Mutations in a minibinder against a VOC family protein

The target is a VOC family protein from Bacillales.

Target sequence: MQSQALHVIKNINCIYLPATNTEESAQWYMEHLGLELLRPVDANQAQLGIGSGQAIFLIRSQEPHNLNYTEIGGSEQCALTLEVQDLPSLYEKMKNAGAHVSDLEDNGSCGHNFFAYDPAGNKIDLWSGWPANN

Starting binder sequence: SSEEEVEEELAQLEVRKNEIKRLIEEFKKEPSEKLKKKIAYMLRKYALLAANYVDPAEIQAVFNEFYEAIDAADQ

The two are predicted to dock like this:
Amino acid sequence: MQSQALHVIKNINCIYLPATNTEESAQWYMEHLGLELLRPVDANQAQLGIGSGQAIFLIRSQEPHNLNYTEIGGSEQCALTLEVQDLPSLYEKMKNAGAHVSDLEDNGSCGHNFFAYDPAGNKIDLWSGWPANN
Amino acid sequence: SSEEEVEEELAQLEVRKNEIKRLIEEFKKEPSEKLKKKIAYMLRKYALLAANYVDPAEIQAVFNEFYEAIDAADQ
Repeated sequence: MQSQALHVIKNINCIYLPATNTEESAQWYMEHLGLELLRPVDANQAQLGIGSGQAIFLIRSQEPHNLNYTEIGGSEQCALTLEVQDLPSLYEKMKNAGAHVSDLEDNGSCGHNFFAYDPAGNKIDLWSGWPANN
Repeated sequence: SSEEEVEEELAQLEVRKNEIKRLIEEFKKEPSEKLKKKIAYMLRKYALLAANYVDPAEIQAVFNEFYEAIDAADQ
């Protein structure tokens, strides 16, 4: 039973993300990324499901705050990367809706990505997954 | 069958590694913030998958090659 340390952590359950306005942030994730509320939105928290048991858990912060940081190479780094089934379609939809998005980037054999910023300013990496083999 | 799948993954990982190394060489010749960000992005995606198949030392060698290129460009 206690023979394998690799069983200590069973899963990554969720990410806690700060929200300045919880209702606004929850609406953003539902509208743009199609997430579903797991229960009614509260002023101080919201739980959004991605369909696989993991959640994005929005928690209201006392001051405006986000999880972005500057990594050692000097670039802005995000805490969250999400794999998207049809990245070009999502990109056009979000851009046309006026969401704050970067350019769509071609990363060659590592696929495509763009970054989006939620209402609290959290940077989110939206990734195509690996290119199909041919 | 499962050996065939592993062999295919290793081949694809080699292609991705070689593309990253080529971009590192390009960065050494003409440094830019855009290319640096692209290499960093690709390398981190590569490393996450590669950890299941490739010797950690080989993965780290590619990171070290990139960081050395950044340091050289900053001088």

All structures and effects described here come from computational prediction, and real binding may differ.

Arg16Phe/Glu19His, in the binder's first helix, is predicted to weaken binding relative to the starting design, which serves as the initial baseline. Both original residues hydrogen-bond to the backbone of target Ser109; Glu19 also bonds to the serine itself, and Arg16 rests against target Trp130. The mutant cannot be placed reliably on the target. Aromatic rings may be poor substitutes for flexible polar groups at this loop, and the mutations are dropped.

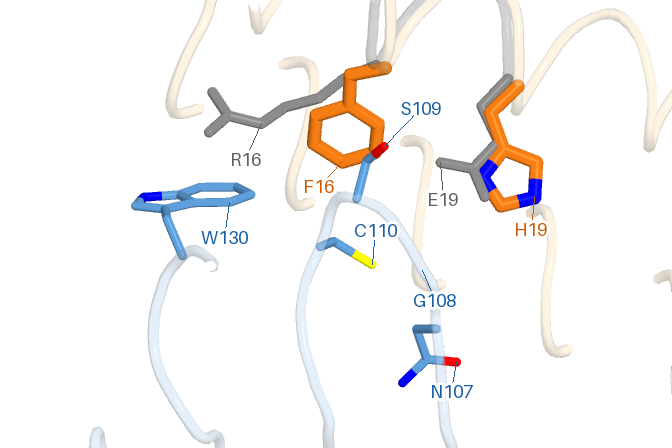
Arg16Phe/Glu19His near target Ser109 and Trp130, with old side chains in gray, new ones in orange and target residues in blue. The close-ups each come from a single predicted structure, whose polar contacts are dashed; a bond that most other predictions lack is treated as absent in the text.

Lys38Leu/Tyr41Gln, in the second helix, is predicted to be severely damaging. Lys38 donates a hydrogen bond to the backbone of target Asp106, while Tyr41 lies against target Asn107, Asn113, Phe115, Asp125 and Trp127 and hydrogen-bonds to Asp125. Leucine has no side-chain donor and glutamine lacks the broad ring. Either loss could explain why no dependable bound arrangement emerges, and the baseline stands.

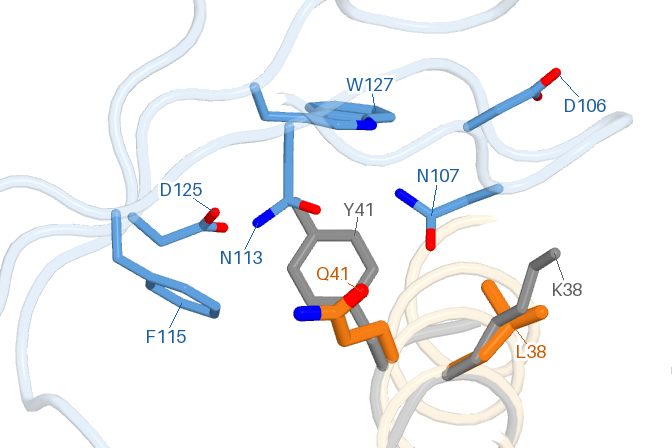
Lys38Leu/Tyr41Gln, laid onto the earlier design's pose, near target Asp106, Phe115, Asp125 and Trp127.

With Arg16Phe/Glu19Lys/Tyr67Asn, binding is predicted to weaken greatly. The Ser109 loop of the target again loses its original partners, this time with the charge at binder position 19 reversed, and the third helix loses the ring that touches target Ile72. The mutant's position on the target is uncertain, so the damage cannot be apportioned. None of these mutations is kept.

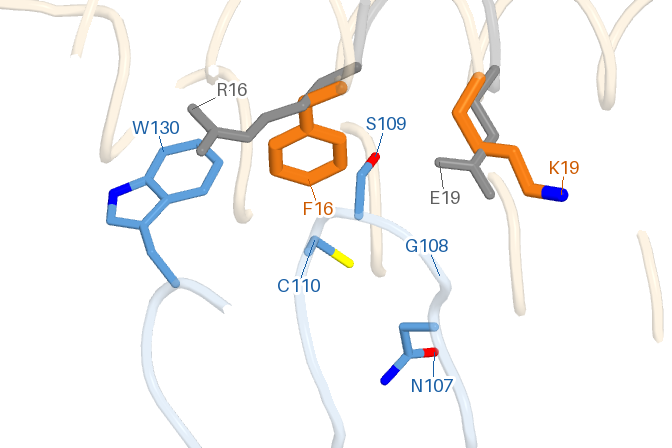
Arg16Phe and Glu19Lys beside target Gly108, Ser109 and Trp130.

Glu8Met/Gln12Phe, in the first helix, is predicted to be tolerated, with no clear gain. Phe12 leans on target Asn133 as Gln12 does, and Met8 gives up the glutamate's faint contact with the same residue. Extra hydrophobic surface seems to earn little against this polar end of the target chain, and the baseline is unchanged.

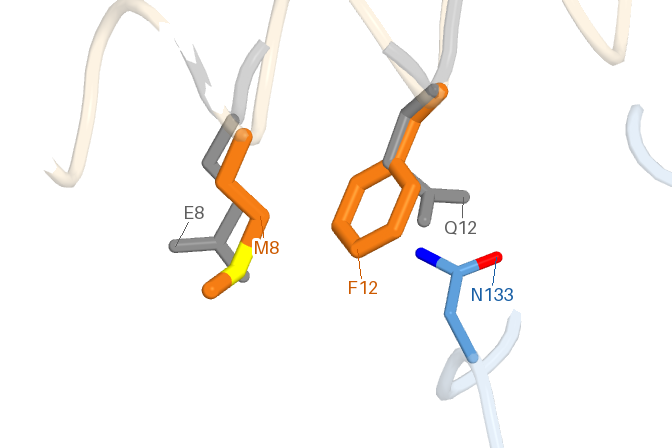
Glu8Met/Gln12Phe near target Asn133.

Arg44Gln/Leu49Gly, in the second helix, is predicted to be advantageous and becomes the baseline. Arg44 forms a salt bridge with target Glu71, whereas Gln44 hydrogen-bonds to target Gln77. Gly49 only grazes target Trp130, against which the leucine rested. Elsewhere, binder Lys45 gains contact with target Cys110, while binder Gln12 leaves target Asn133 and binder Arg16 loses its bond to target Ser109. Smaller side chains may let the helix settle differently, although neither mutation can be credited alone.

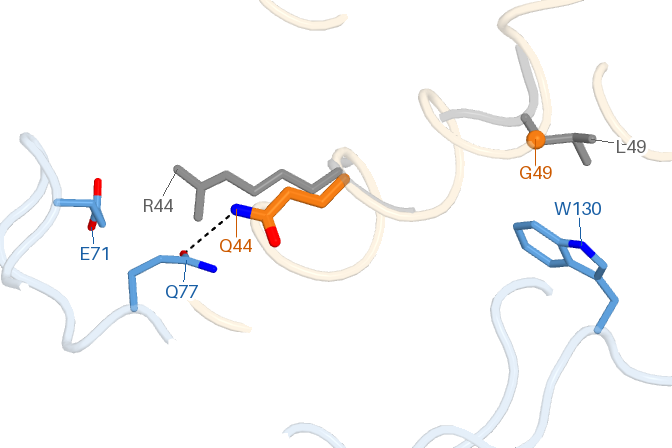
Arg44Gln/Leu49Gly with target Glu71, Gln77 and Trp130.

A large loss of binding is predicted for Val15Ala/Lys45Met, which is discarded. Val15, in the first helix, only brushes target Ser109, making Lys45 the likelier cause. Its hydrocarbon stem lies along target Cys110, Trp127 and Trp130, and its amino group forms a hydrogen bond with target Thr81 and a salt bridge with target Asp125. Methionine preserves the packing but neither polar interaction, which suggests that filling the space is not enough.

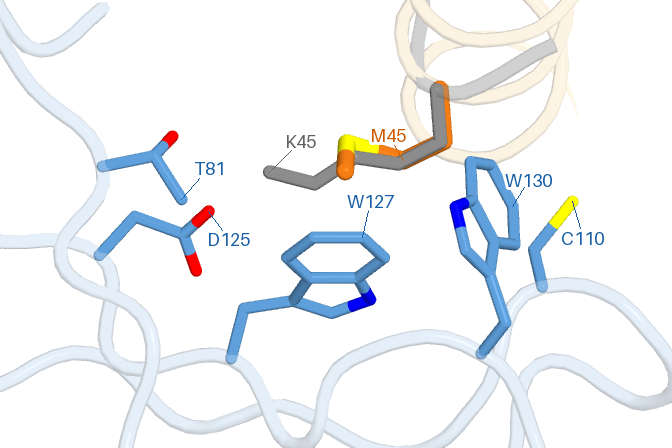
Lys45Met among target Thr81, Cys110, Asp125, Trp127 and Trp130.

Glu8Arg/Tyr46Ala is predicted to strengthen binding and is adopted as the baseline. Arg8 has no lasting contact with the target. In the second helix, Tyr46 makes only glancing contact with target Trp130, and Ala46 lightly touches both that residue and target Cys110. Binder Tyr67 also comes to rest on target Ile72. Removing a bulky ring that contributes little may ease the fit, but the contacts offer no firm explanation.

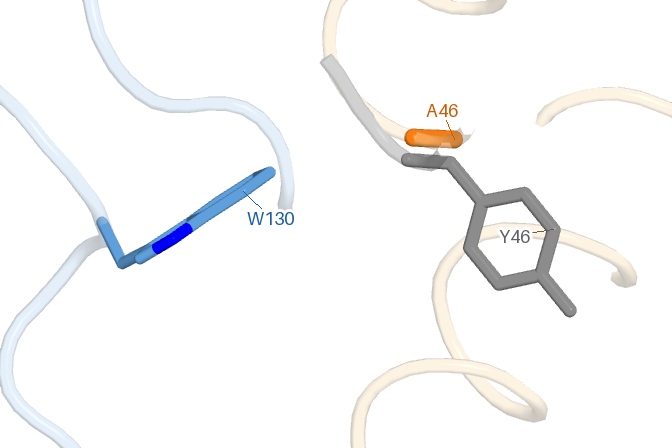
Tyr46Ala beside target Trp130.

Leu48Met/Tyr67Asp is predicted to be tolerated, leaving the baseline in place. In the second helix, Met48 packs against target Trp127, which the branched leucine scarcely reaches, but Asp67 abandons target Ile72. Binder Glu19 gains contact with target Gly108, while the salt bridge from binder Lys38 to target Glu105, the bond from binder Gln44 to target Gln77 and the contact of binder Lys45 with target Cys110 disappear. Gains and losses may roughly cancel.

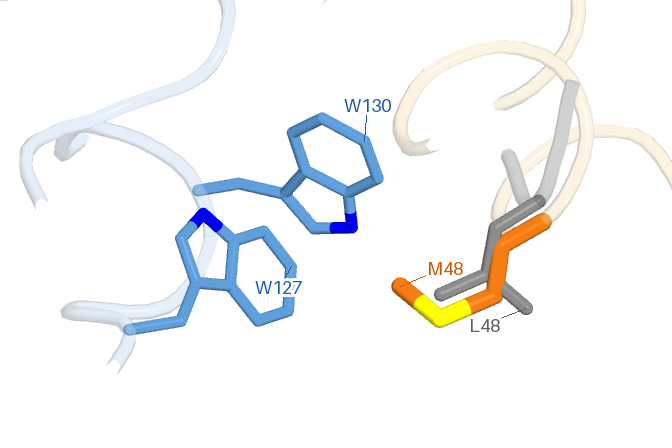
Leu48Met near target Trp127 and Trp130.

For Glu30Asn/Leu48Met/Tyr67Asp, predicted binding is essentially unchanged, and so is the baseline. Position 30 lies in a binder loop and engages the target with neither side chain. Met48 again meets target Trp127, Asp67 again leaves target Ile72, and the Lys38 salt bridge is lost. The bond from binder Gln44 to target Gln77 survives this time, with no evident benefit.

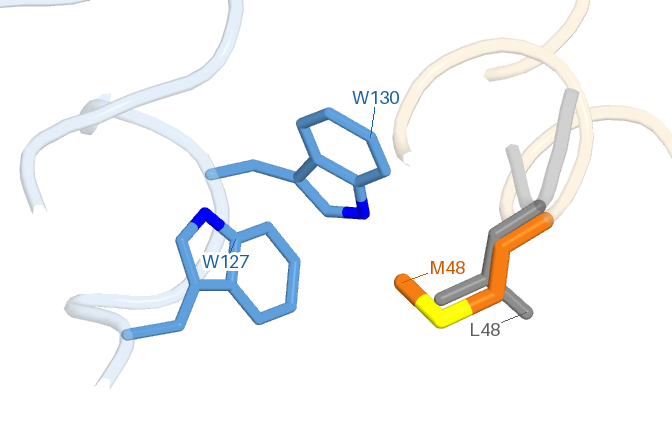
Leu48Met of the triple mutant, with target Trp127 and Trp130.

Tyr41Phe/Met42Phe is predicted to be highly damaging and is set aside. Phe41 retains the ring but lacks the hydroxyl that bonds to target Asp125. Phe42 puts a rigid ring where a pliable methionine fits against target Asn107 and Cys110. No reliable complex is obtained, so the missing hydrogen bond, crowding at position 42, or both may be responsible.

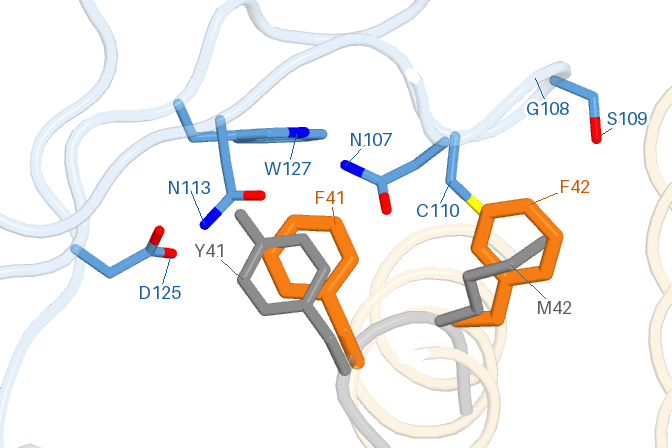
Tyr41Phe/Met42Phe near target Asn107, Cys110, Asp125 and Trp127.

Binding is predicted to weaken with Arg16Leu/Gln44Glu/Ile70Val, and the baseline holds. Leu16 touches the same target residues as the arginine: Ser109, Cys110 and Trp130. Glu44 loses the hydrogen bond to target Gln77, and Val70, in the third helix, loses a slight contact with target Gly73. The links from binder Lys38 to target Glu105 and binder Tyr67 to target Ile72 also go. A negative charge at position 44, within reach of target Glu71, is one plausible liability.

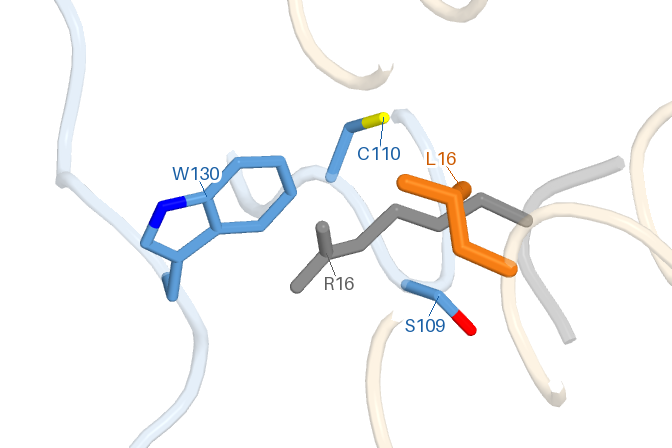
Arg16Leu against target Ser109, Cys110 and Trp130.

Glu19Leu/Lys36Arg is predicted to be damaging and is not retained. Arg36, in the second helix, keeps the lysine's hydrogen bond to the backbone of target Gly73, but Leu19 cannot bond to target Ser109 and merely skims that loop. Binder Arg16 and Lys38 gain bonds to target Ser109 and Asn107, respectively, while binder Tyr41 slips from target Trp127 and binder Lys45 from target Cys110. Loss of the glutamate seems the more probable cause.

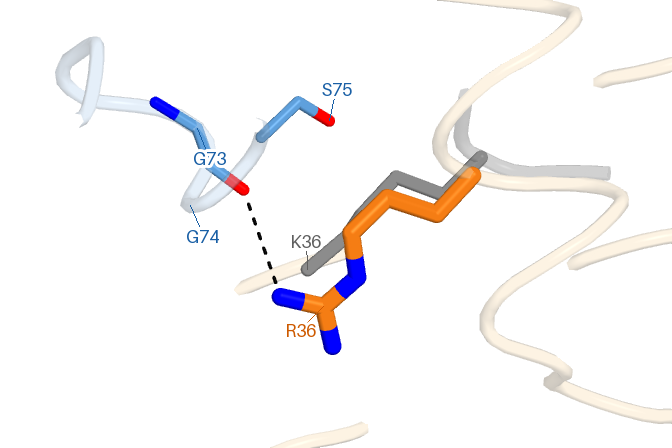
Lys36Arg beside target Gly73, Gly74 and Ser75.

Little change in binding is predicted for Glu9Ala/Arg22Glu/Leu48Met, so the baseline stays. Positions 9 and 22, in the first helix, make no persistent target contact before or after mutation. Met48 once more lies on target Trp127, and binder Ile70 settles against target Gly73, but this added packing brings no clear overall advantage.

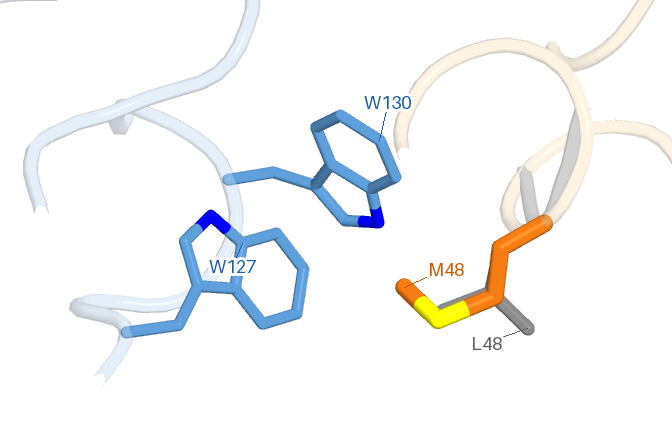
Leu48Met next to target Trp127 and Trp130.

Glu19Leu/Gln44Tyr is predicted to weaken binding and is passed over. Leu19 rests on target Gly108 without replacing the hydrogen bonds to target Ser109. Tyr44 trades target Gln77 for packing and a hydrogen bond with target Glu71. Among other shifts, binder Arg16 bonds to target Ser109 and binder Lys36 releases target Gly73. The new contacts apparently do not make up for those surrendered.

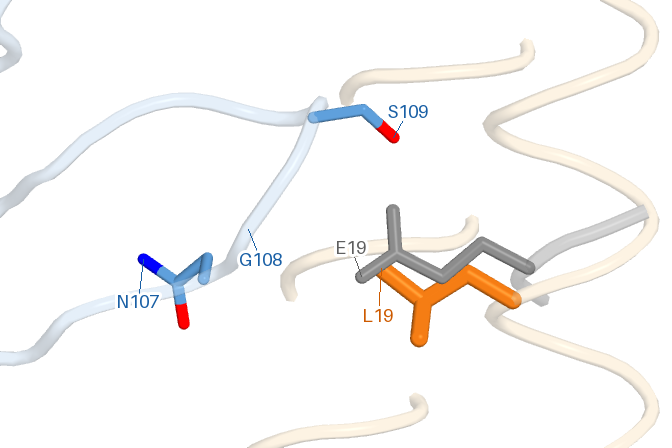
Glu19Leu beside target Asn107, Gly108 and Ser109.

The prediction for Glu19Ala/Lys45Arg/Ile70Val is that it is damaging, and the baseline remains. Ala19 loses touch with the target, while Val70 sits against target Gly73. Arg45 packs on target Cys110, Trp127 and Trp130, yet makes neither the bond to target Thr81 nor the salt bridge to target Asp125. Since arginine is also positive, those interactions seem to depend on lysine's particular reach and compact tip, although the loss of Glu19 could also account for the outcome.

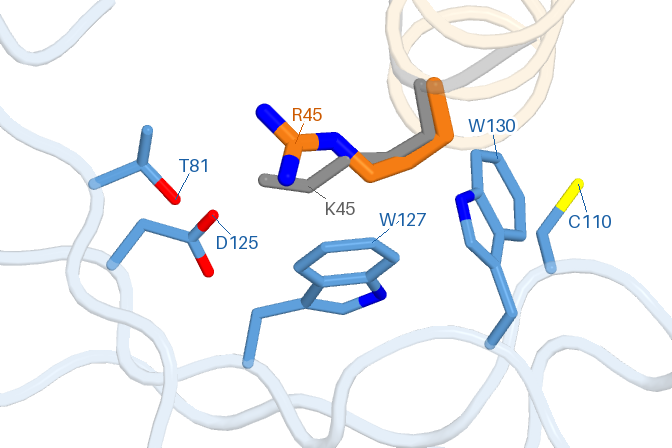
Lys45Arg among target Thr81, Cys110, Asp125, Trp127 and Trp130.

Arg22Glu/Ala46Tyr/Tyr67Asp is predicted to weaken binding and is not carried forward. Glu22 stays clear of the target, the restored Tyr46 only grazes target Trp130, and Asp67 leaves target Ile72. Binder Lys36, Lys38 and Gln44 lose polar links to target Gly73, Glu105 and Gln77, respectively. Glu22 and Asp67 each appear in tolerated mutants, which casts suspicion on the bulk of Tyr46, though those mutants also carry Met48.

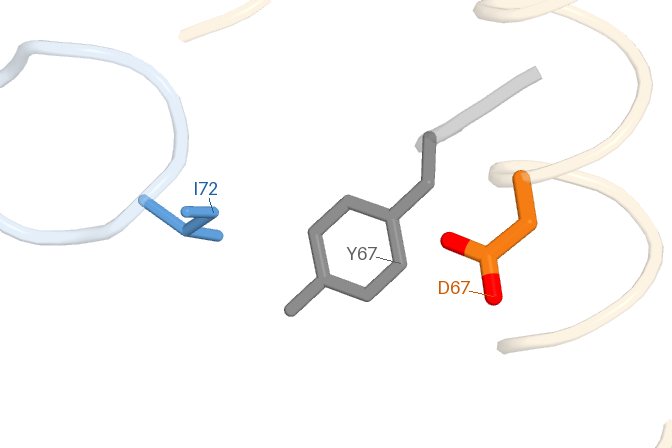
Tyr67Asp near target Ile72.

Glu7Gln/Leu13Ala/Leu48Met is predicted to be advantageous and takes over as the baseline. Neither first-helix position contacts the target steadily, before or after. The change at the interface is Met48, whose flexible, sulfur-containing chain suits the ring of target Trp127. Because the other mutants with Met48 only match their baseline, the gain may depend on the accompanying mutations in a way the contacts do not reveal.

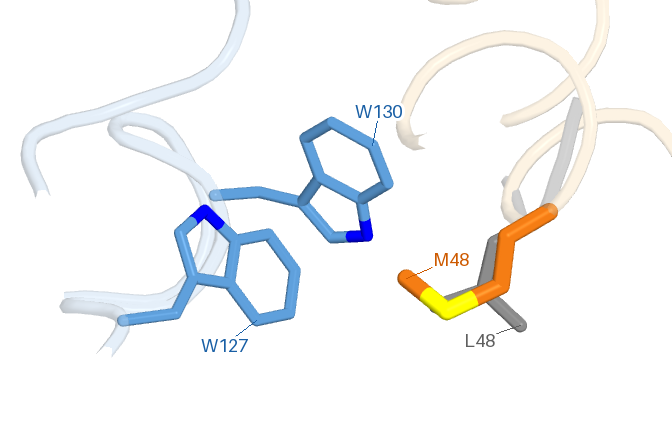
Leu48Met with target Trp127 and Trp130.

Glu30Asn/Asp74Asn is predicted to be tolerated, without improving on the baseline, and is left out. It removes negative charges from a binder loop and the third helix. Neither site has a stable contact with the target in either form, which is consistent with the lack of effect.

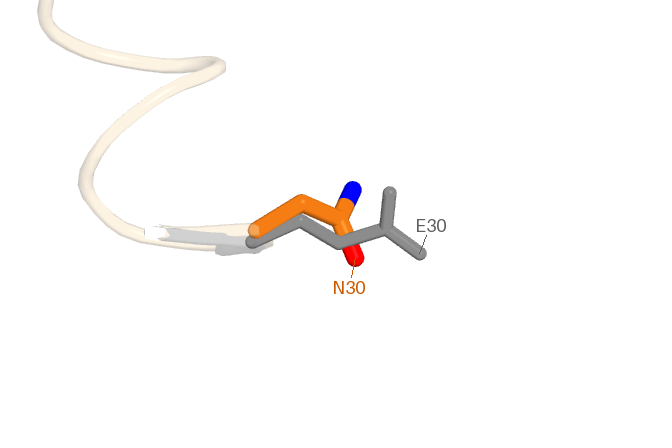
Glu30Asn, with no target residue close enough to be drawn.

The best design overall therefore carries Glu7Gln/Glu8Arg/Leu13Ala/Arg44Gln/Tyr46Ala/Leu48Met/Leu49Gly. It is predicted to bind far better than the starting design, and its interface is modelled with confidence.

Final binder sequence: SSEEEVQRELAQAEVRKNEIKRLIEEFKKEPSEKLKKKIAYMLQKAAMGAANYVDPAEIQAVFNEFYEAIDAADQ

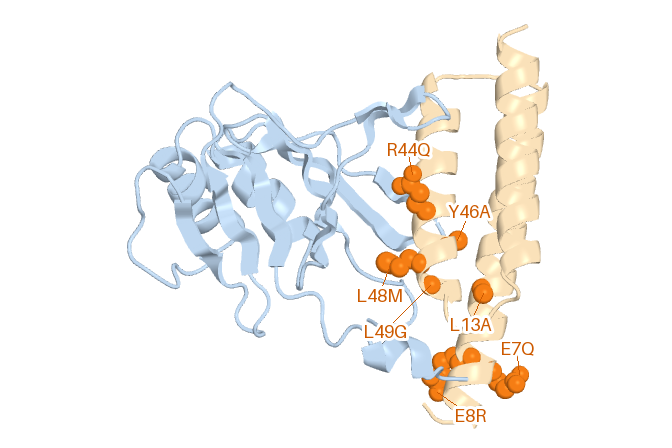
The final complex, with the target in pale blue, the binder in pale orange and side chains that differ from the start as orange spheres.

The predictions favor a binder whose second helix combines packing with precisely placed polar groups. Tyr41 supplies a ring against target Phe115 and Trp127 and a hydroxyl for target Asp125. Lys45 runs along the target's tryptophans to reach target Thr81 and Asp125. Around them, flexible Met42 fits target Asn107 and Cys110, Met48 covers target Trp127, and neutral Gln44 bonds to target Gln77. Lys38 pairs with target Glu105 and the Asp106 backbone, and a donor at binder position 36 meets target Gly73. In the first helix, Glu19 hydrogen-bonds to target Ser109 and Arg16 packs beside it. Binder Tyr67 and Ile70 add peripheral contacts with target Ile72 and Gly73.

The predictions also favor small residues at binder positions 46 and 49, near target Trp130. They argue against replacing Glu19, Tyr41 or Lys45, even with close chemical relatives at the latter two, and against phenylalanine at binder positions 16 or 42 and glutamate or tyrosine at 44. Each of these preferences is inferred from mutations made in combination.